# Substitutions in a minibinder against a DeoR family regulator

The target is a DeoR family transcriptional regulator from Bacillota.

Target sequence: MFEEERKREIADYIQQKGRASVLELAQYFQVSESTVRRDLRDLEDTKLLRRTHGGAVSIGIQDNREPSFIEKEDRFSSQKEAVAEAALNFIEDGESIFLDSGTTTYKLAKRLHAFSRLTVVTNSVMVVQILHHQPNINLLLTGGSLRHETQAMVGPLADRSIGSVKFDKLFLAINGIEPGSGLTTPNLIEAETKRRMIESAKQVILLADHSKYGKVSFGKVADLTEIHHCIIDQGISADAVREMEAEGIQVTIAKDR

Starting binder sequence: SLSREERENLERLEELAYWLREAEQDAIKSAEAFANFLLAGGGPGSDKKKYEELKKELRLNAEYFVDSRKRFIAQVKKVL

This is the structural model for those sequences.
Amino acid sequence: MFEEERKREIADYIQQKGRASVLELAQYFQVSESTVRRDLRDLEDTKLLRRTHGGAVSIGIQDNREPSFIEKEDRFSSQKEAVAEAALNFIEDGESIFLDSGTTTYKLAKRLHAFSRLTVVTNSVMVVQILHHQPNINLLLTGGSLRHETQAMVGPLADRSIGSVKFDKLFLAINGIEPGSGLTTPNLIEAETKRRMIESAKQVILLADHSKYGKVSFGKVADLTEIHHCIIDQGISADAVREMEAEGIQVTIAKDR
Amino acid sequence: SLSREERENLERLEELAYWLREAEQDAIKSAEAFANFLLAGGGPGSDKKKYEELKKELRLNAEYFVDSRKRFIAQVKKVL
């Protein structure tokens, strides 16, 4: 098999399978591992795949990968801080609130020491880590199966726990906001858990940075008409604000300070 | 804390370090194979096809190692 034909077939194999190891490719194409390593270097230069430890992945799979909590926390950090600061104005002493799993709600959790007494329900391991030491917080954990990508407890046990309580306000995190498609997140099981949060809340307050507007992910959580308020940073366009207001959402612009 | 760009550059550095180690091992193995062929009495006169194949593999893996090192060094400069 000619070198260029082998490289094309390796690229096609990886695109079809999503990923492959050096050992797997060496066995399938009956060439040495060193030959595979050289071929993968050349193919990475053409942007057809990305090399990983011991193999390679299709560029399409990398583009569709759900970002981890750490990756999301780095992005738009000052905007998320501004949103979290503004969200404090929506909380009163003695209220019961639900904090969704998300990097923006995590920043809000860091600010709750300002209240004398709150009841906080959460499915977020990261929020628990902030709040479990705080005597002013009556903390309820939903339980459920842990998703490592989001550090969120999700699934039937979480959904049942959430459905057994009612709370004054939900502080919701989301991955995509688009008027036609609604509120979306990448994972279907997490989308169902977020839907249950909305159903149990008296008031739904969406916390987002502006980069979430115009994006659509695989799992639908809700229509925009199910949201009462959105707190979003000043990077949001005036047109986007009008579109959200047309759906009945009250929009608060959180300004960087 | 690390920016997204800083974190991505460090992750890329770790990936290139992995590939550099593999490239080094490939070059060493091909050099050993060629040396063992010669020490066993092999050569261009005794088995020309095997000689040329081993010589070609050593050259390709040596070039791949040098290139992998250049890519690694270039990535180090991005994180400095």
């Amino acid at each position: 098999m000619f070198e260029e034909e082998r490289k094309r077939e390796i690229a096609d194999y990886i695109q079809q399978k999503g990923r492959a190891s050096v050992l797997e490719l060496a066995q399938y194409f009956q060439v040495s591992e060193s030959t595979v390593r050289r071929d993968l270097r050349d193919l990475e230069d053409t942007k057809l795949l990305r090399r990983t430890h011991g193999g390679a992945v299709s560029i399409g799979i990398q583009d569709n990968r759900e970002p981890s909590f750490i990756e999301k926390e780095d992005r738009f950090s000052s905007q998320k801080e501004a949103v979290a600061e503004a969200a404090l104005n929506f909380i009163e002493d003695g209220e019961s609130i639900f904090l969704d799993s998300g990097t923006t709600t995590y920043k809000l959790a860091k600010r709750l020491h300002a209240f004398s007494r709150l009841t906080v329900v959460t499915n977020s391991v990261m929020v628990v880590q902030i709040l479990h030491h705080q005597p002013n917080i009556n903390l309820l954990l939903t339980g459920g199966s842990l998703r490592h990508e989001t550090q969120a407890m999700v699934g039937p046990l979480a959904d049942r726990s959430i459905g057994s309580v009612k709370f004054d306000k939900l502080f919701l995190a989301i991955n995509g906001i688009e008027p036609g498609s609604g509120l979306t997140t990448p994972n279907l099981i997490e989308a169902e858990t977020k839907r249950r949060m909305i159903e149990s809340a008296k008031q739904v307050i969406l916390l987002a940075d502006h980069s979430k507007y115009g994006k659509v992910s695989f799992g639908k959580v809700a229509d925009l008409t199910e949201i009462h308020h959105c707190i979003i940073d000043q990077g949001i366009s005036a047109d986007a604000v009008r579109e959200m207001e047309a759906e009945g959402i009250q929009v608060t612009i959180a300004k960087d300070r | 804390s690390l920016s997204r760009e800083e974190r991505e550059n460090l992750e890329r550095l770790e990936e290139l370090a992995y590939w550099l180690r593999e490239a080094e091992q490939d070059a060493i193995k091909s050099a050993e194979a060629f040396a063992n062929f010669l020490l066993a009495g092999g050569g261009p006169g005794s088995d020309k096809k095997k000689y040329e194949e081993l010589k070609k593999e050593l050259r390709l893996n040596a070039e791949y190692f040098v290139d992998s090192r250049k890519r690694f060094i270039a990535q180090v400069k991005k994180v400095l």

All structures and binding outcomes here come from computational prediction, and none has been measured in an experiment.

## Round 1

The binder takes L to K at position 2 and R to S at position 7, and predicted affinity is lower. Neither the loop position 2 nor position 7 in helix 1 touches the target steadily, before or after. The binder's pose shifts, but the contacts do not explain the loss. The starting design remains the parent sequence.

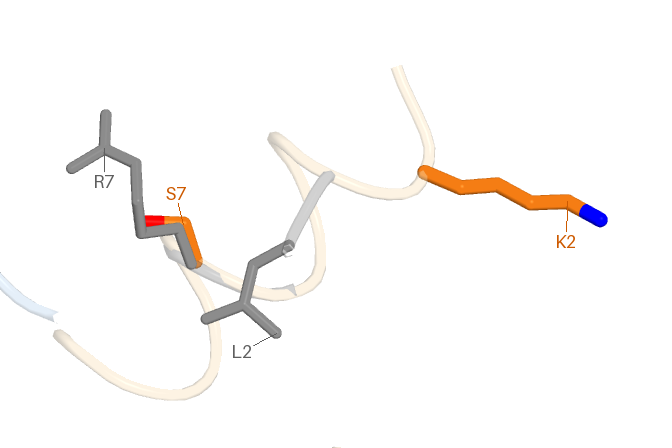
The substitutions at positions 2 and 7, with no target residue near enough to draw; in the close-ups, old side chains are gray, new ones orange and target residues blue. Dashes in these pictures mark polar contacts in a single prediction; the text goes by what most predictions agree on, which may be fewer bonds.

## Round 2

E to I at position 22, with Y to H at position 64, gives a large predicted loss. In the parent sequence, E22 in helix 1 forms a salt bridge with target R37, while Y64 in helix 2 lies against target R37, R38 and R41 and hydrogen-bonds to R51. The variant cannot be placed reliably on the target. Losing the charge, shrinking the ring or both could be responsible, and neither substitution is kept.

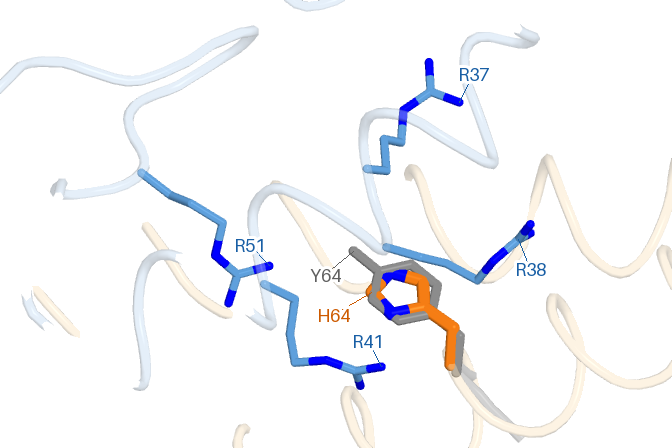
Y to H at position 64, with target R37, R38, R41 and R51.

## Round 3

L to M at position 60 and D to R at position 67, both in helix 2, are together predicted to be very harmful. L60 originally rests on target R38, and D67 pairs with target R41. No dependable binding arrangement emerges for the variant. An arginine facing R41 plausibly turns attraction into repulsion, though the methionine may contribute. Both are dropped.

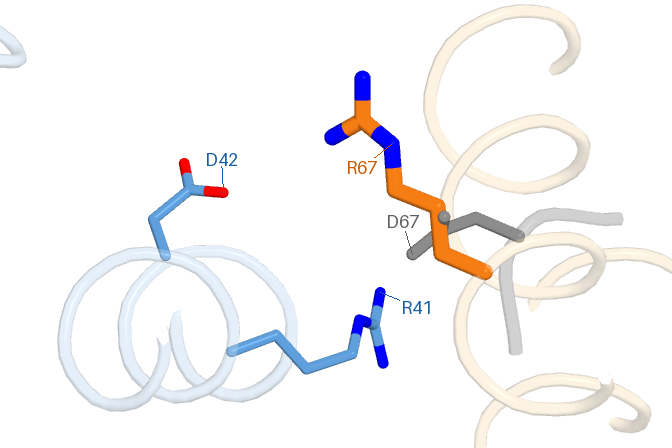
D to R at position 67, with target R41 and D42.

## Round 4

E to M at position 22 is predicted to be harmless, with no real gain. The salt bridge to target R37 gives way to methionine lying along the same side chain. Arginine has a hydrocarbon stem as well as a charged tip, so nonpolar contact may compensate. Lost charge alone is therefore unlikely to explain round 2. The parent sequence keeps E22.

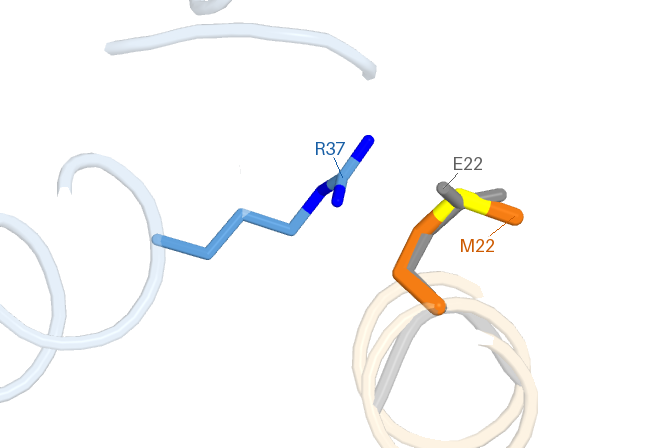
E to M at position 22, with target R37.

## Round 5

With L to R at position 39 and Y to F at position 64, the design is expected to be a stronger binder. Position 39, in helix 1, has no steady target contact in either form. F64 keeps the ring against target R37, R38 and R41 but lacks the hydroxyl that bonded to R51. Binder W19 also trades side-chain contact with target T52 for L40. The hydrogen bond seems dispensable, although neither substitution can be credited separately. Both enter the parent sequence.

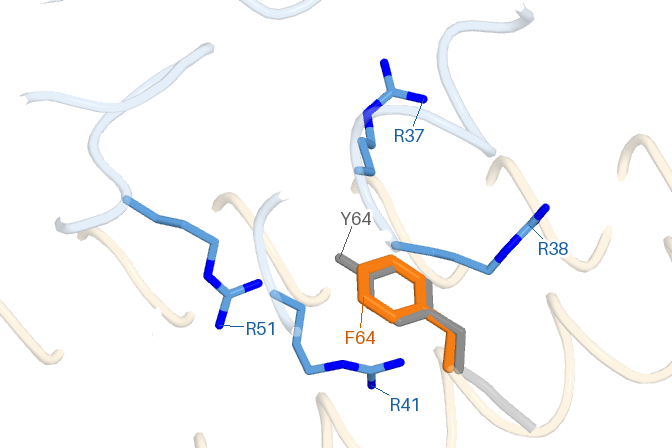
Y to F at position 64, with target R37, R38, R41 and R51.

## Round 6

Predicted affinity is much lower after F to Y at position 64 and R to M at position 71. Y64 covers the same target arginines without regaining its bond to R51, and binder W19 moves from target L40 back to V22 and T52. In helix 2, M71 still touches target R41 and removes the positive charge near R41 and R51, but gives up R71's salt bridge with target D45. That bridge may outweigh the repulsion, though the tyrosine confounds the comparison. The pair is discarded.

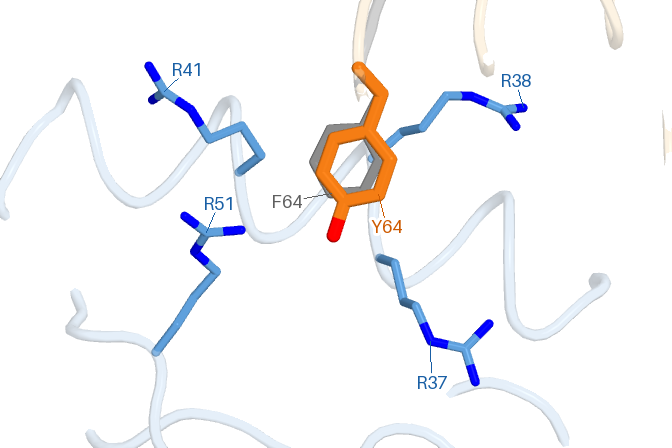
F to Y at position 64, with target R37, R38, R41 and R51.

## Round 7

D to N at position 26 produces a large predicted loss. D26, in helix 1, sits against target S34 and R37 and forms a salt bridge with the latter. With asparagine, the binder's placement becomes uncertain. The two side chains are nearly the same size, which points to the negative charge as the important feature. D26 stays.

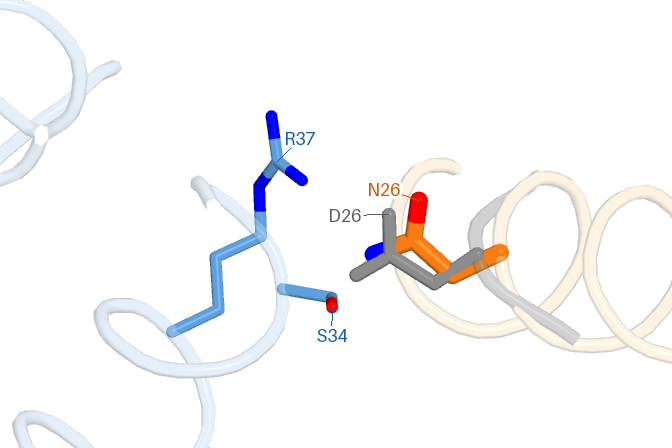
D to N at position 26, with target S34 and R37.

## Round 8

W to F at position 19 is predicted to be helpful. The helix 1 tryptophan touches target R37, L40 and R51 and hydrogen-bonds to the backbone of T52, whereas phenylalanine rests on R51 and T52 with no such bond. Binder Y18 also loses its contact and backbone hydrogen bond with target G54. The smaller ring may fit more comfortably here, since the lost contacts alone would not suggest a gain. F19 joins the parent sequence.

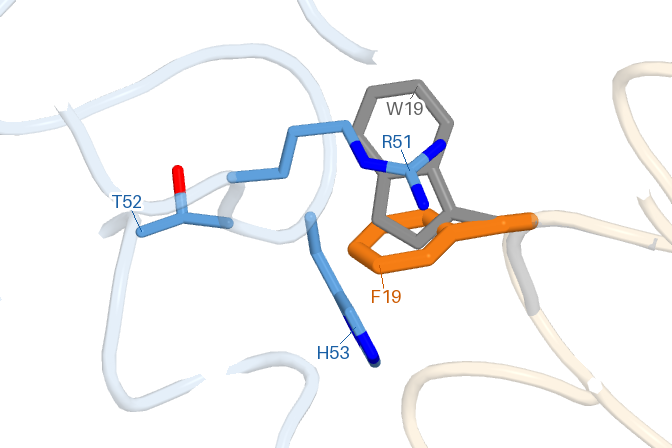
W to F at position 19, with target R51, T52 and H53.

## Round 9

S to Y at position 1 leaves predicted affinity about the same. Neither side chain on this terminal loop makes a lasting target contact, so the added ring probably has little to work with. The parent sequence is unchanged.

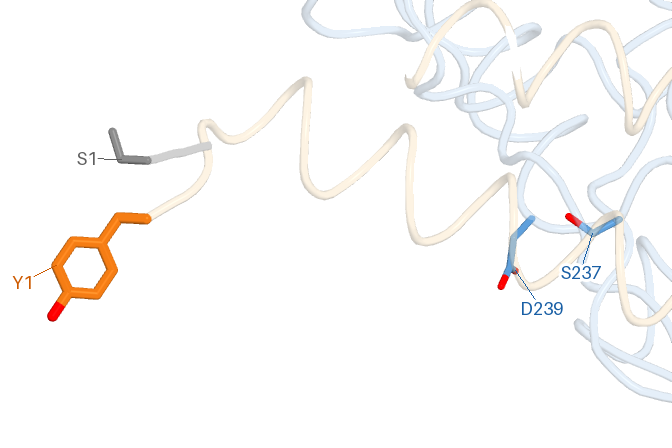
S to Y at position 1, with target S237 and D239.

## Round 10

Combining E to D at position 15 with S to E at position 68 brings a predicted gain. In helix 1, E15's salt bridge with target R50 is replaced by a hydrogen bond from the shorter D15 to target H53. In helix 2, S68 has no steady partner, while E68 forms salt bridges with target R41 and R51. An acid between these arginines is an appealing explanation, but D15 may share the credit. Both are carried forward.

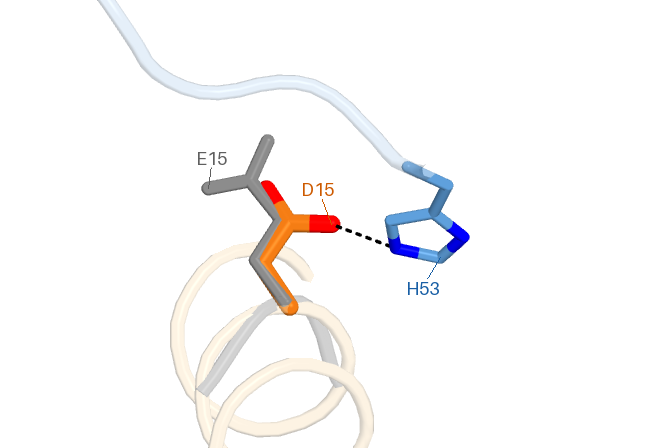
E to D at position 15, with target H53.

## Round 11

D to F at position 26 and E to D at position 68 make what is expected to be a much weaker binder. F26 still touches target S34 and R37 but cannot form the salt bridge. D68 keeps its bridges to target R41 and R51, and binder F19 adds contact with target H53. Given round 7, the missing charge at position 26 is the likelier cause. Neither substitution is retained.

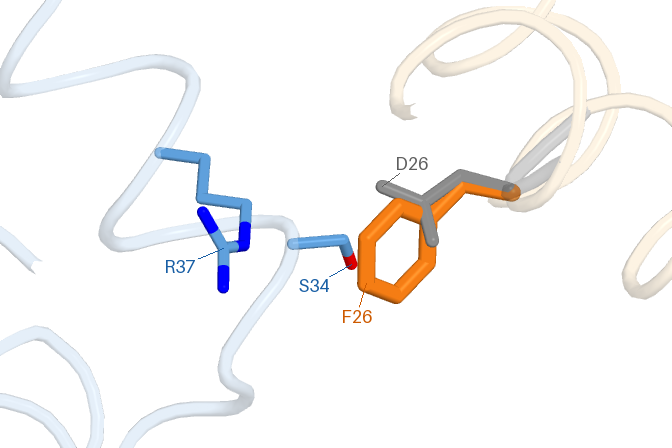
D to F at position 26, with target S34 and R37.

## Round 12

Y to S at position 18, with R to D at position 71, is predicted to be harmful. In helix 1, Y18 lies against target H53, which serine only grazes. D71 pairs with target R41 but loses R71's bridge to D45. The pose shifts, and binder D67 comes to rest against R41. The new charge pairing apparently fails to repay the loss of the ring, the D45 bridge or both. The parent sequence stands.

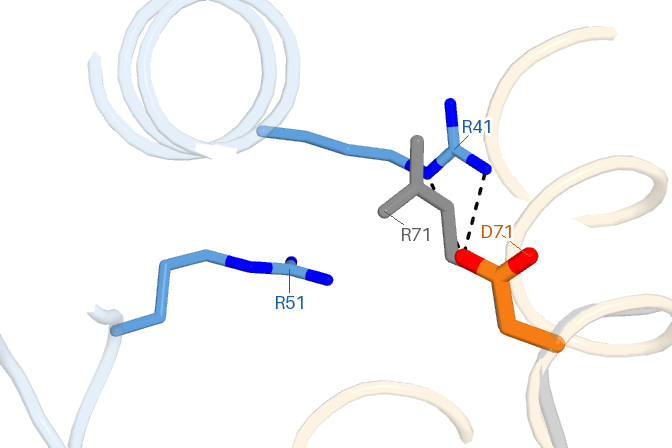
R to D at position 71, with target R41 and R51.

## Round 13

After E to R at position 57, predicted affinity is far lower. E57, in helix 2, forms a salt bridge with target R38, and the variant has no trustworthy pose. Reversing the charge probably both removes an anchor and repels R38. E57 is kept.

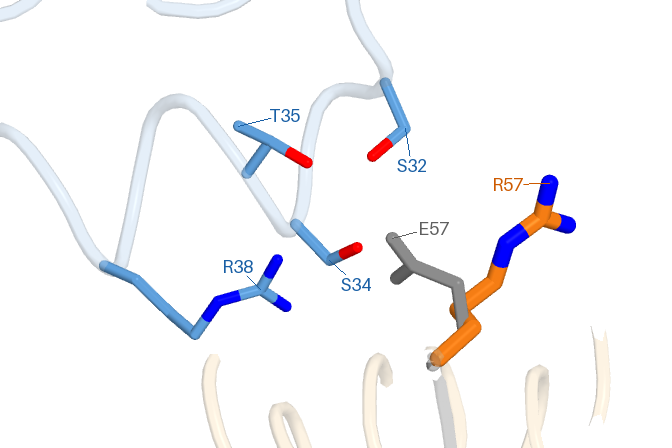
E to R at position 57, with target S32, S34, T35 and R38.

## Round 14

A large predicted loss follows Y to L at position 18 and E to R at position 22. L18 preserves contact with target H53. R22, however, puts a positive charge beside target R37, where glutamate lay against it in a salt bridge, and the pose shifts. Since neutral methionine is tolerated there, repulsion is a likely factor, though the leucine is not tested alone. Both are set aside.

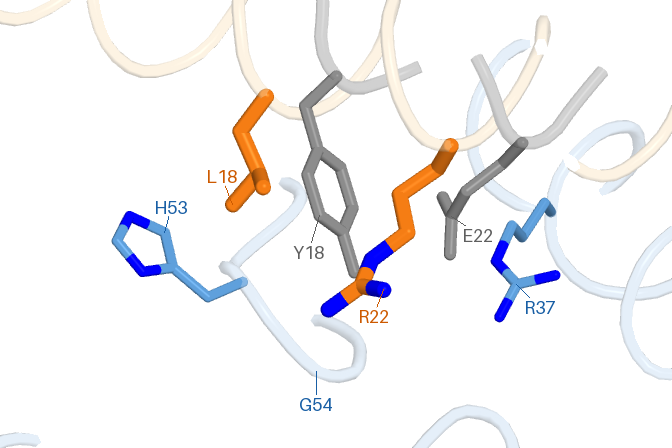
E to R at position 22 and Y to L at position 18, with target R37, H53 and G54.

## Round 15

The variant with A to L at position 27 and E to T at position 68 is expected to be a weaker binder. Position 27, in helix 1, has no steady target contact either way. The short, neutral T68 loses the salt bridges to target R41 and R51. This supports a role for E68 in round 10, although L27 could act indirectly. Neither is adopted.

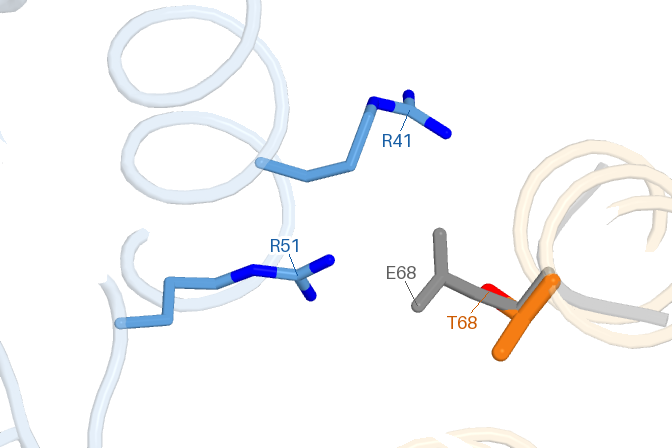
E to T at position 68, with target R41 and R51.

## Round 16

E to Y at position 57 and F to Y at position 64 are jointly predicted to be very harmful. Y57 merely brushes target T35 and R38, without the salt bridge to R38, while Y64 touches the same arginines as F64. The lost bridge is the more evident explanation, but a cost from the hydroxyl at position 64 remains possible. The parent sequence carries on.

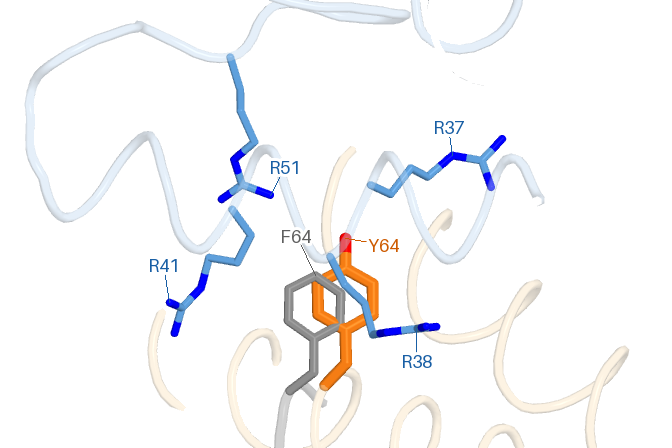
F to Y at position 64, with target R37, R38, R41 and R51.

## Round 17

With E to D at position 57 and F to A at position 64, predicted affinity is much lower. D57 maintains the bridge to target R38. A64 reaches only R38, leaving target R37 and R41 without the ring, while binder F19 picks up target H53. Removing the aromatic surface probably dominates, though the shorter acid may also cost something. Both are left behind.

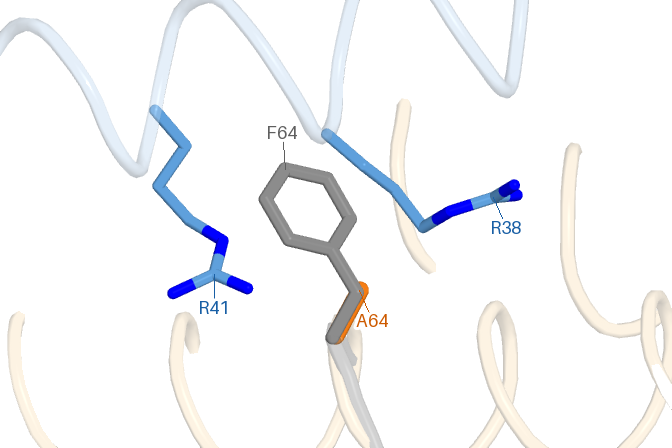
F to A at position 64, with target R38 and R41.

## Round 18

F to Y at position 19, alongside R to E at position 71, gives a large predicted loss. Y19 keeps contact with target R51 and T52, adds H53 and hydrogen-bonds to the R51 backbone. E71 pairs with target R41 but loses the bridge to D45. Every replacement of R71 forfeits that bridge and fares worse, which suggests it matters, though each comes with another substitution. This pair is not kept.

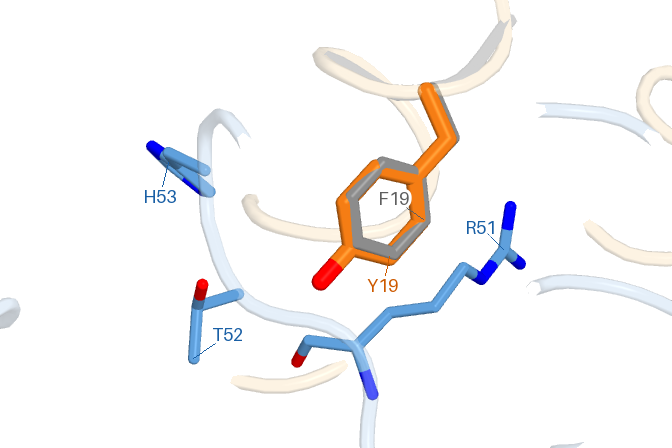
F to Y at position 19, with target R51, T52 and H53.

## The final design

The best design is the parent sequence from round 10. It carries E to D at position 15, W to F at position 19, L to R at position 39, Y to F at position 64 and S to E at position 68. Its predicted affinity is far higher than that of the starting design, and its interface is modelled with confidence.

Final binder sequence: SLSREERENLERLEDLAYFLREAEQDAIKSAEAFANFLRAGGGPGSDKKKYEELKKELRLNAEFFVDERKRFIAQVKKVL

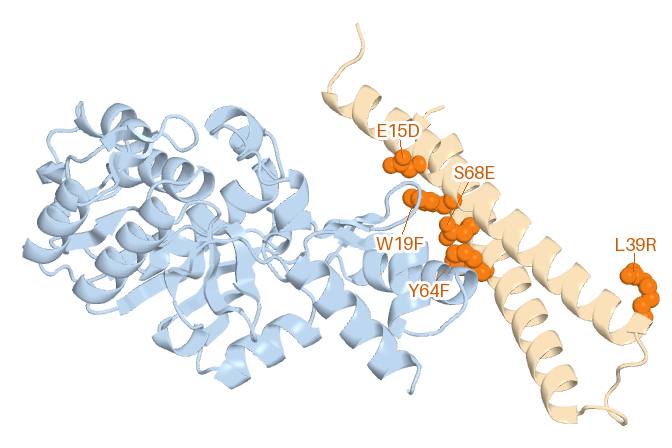
The final complex, with the target pale blue, the binder pale orange and side chains that differ from the start as orange spheres.

## What this target wants

The predictions favor acids facing the target's arginine-rich surface. The clearest cases are binder D26 against target R37 and binder E57 against target R38. Binder E68, bridging R41 and R51, and D67, paired with R41, have support only from paired substitutions. Position 22 accepts glutamate or methionine against R37.

Among the rings, the predictions favor phenylalanine over tryptophan at position 19, against target R51 and T52. Less directly, they favor phenylalanine at position 64, across target R37, R38 and R41, and a sizeable side chain at position 18, against target H53. Binder R71 appears worth keeping for target D45, despite the nearby positive charges. The final model also places binder R12 with target E44, D15 with H53, and L60 and N61 with R38, none of them tested alone.

The changes to avoid, by these predictions, are neutralizing position 26, placing arginine at position 57 and probably at 22 or 67, and shrinking the side chain at position 64. Extra hydrogen bonds or salt bridges do not guarantee a predicted gain, especially when they displace an existing pairing.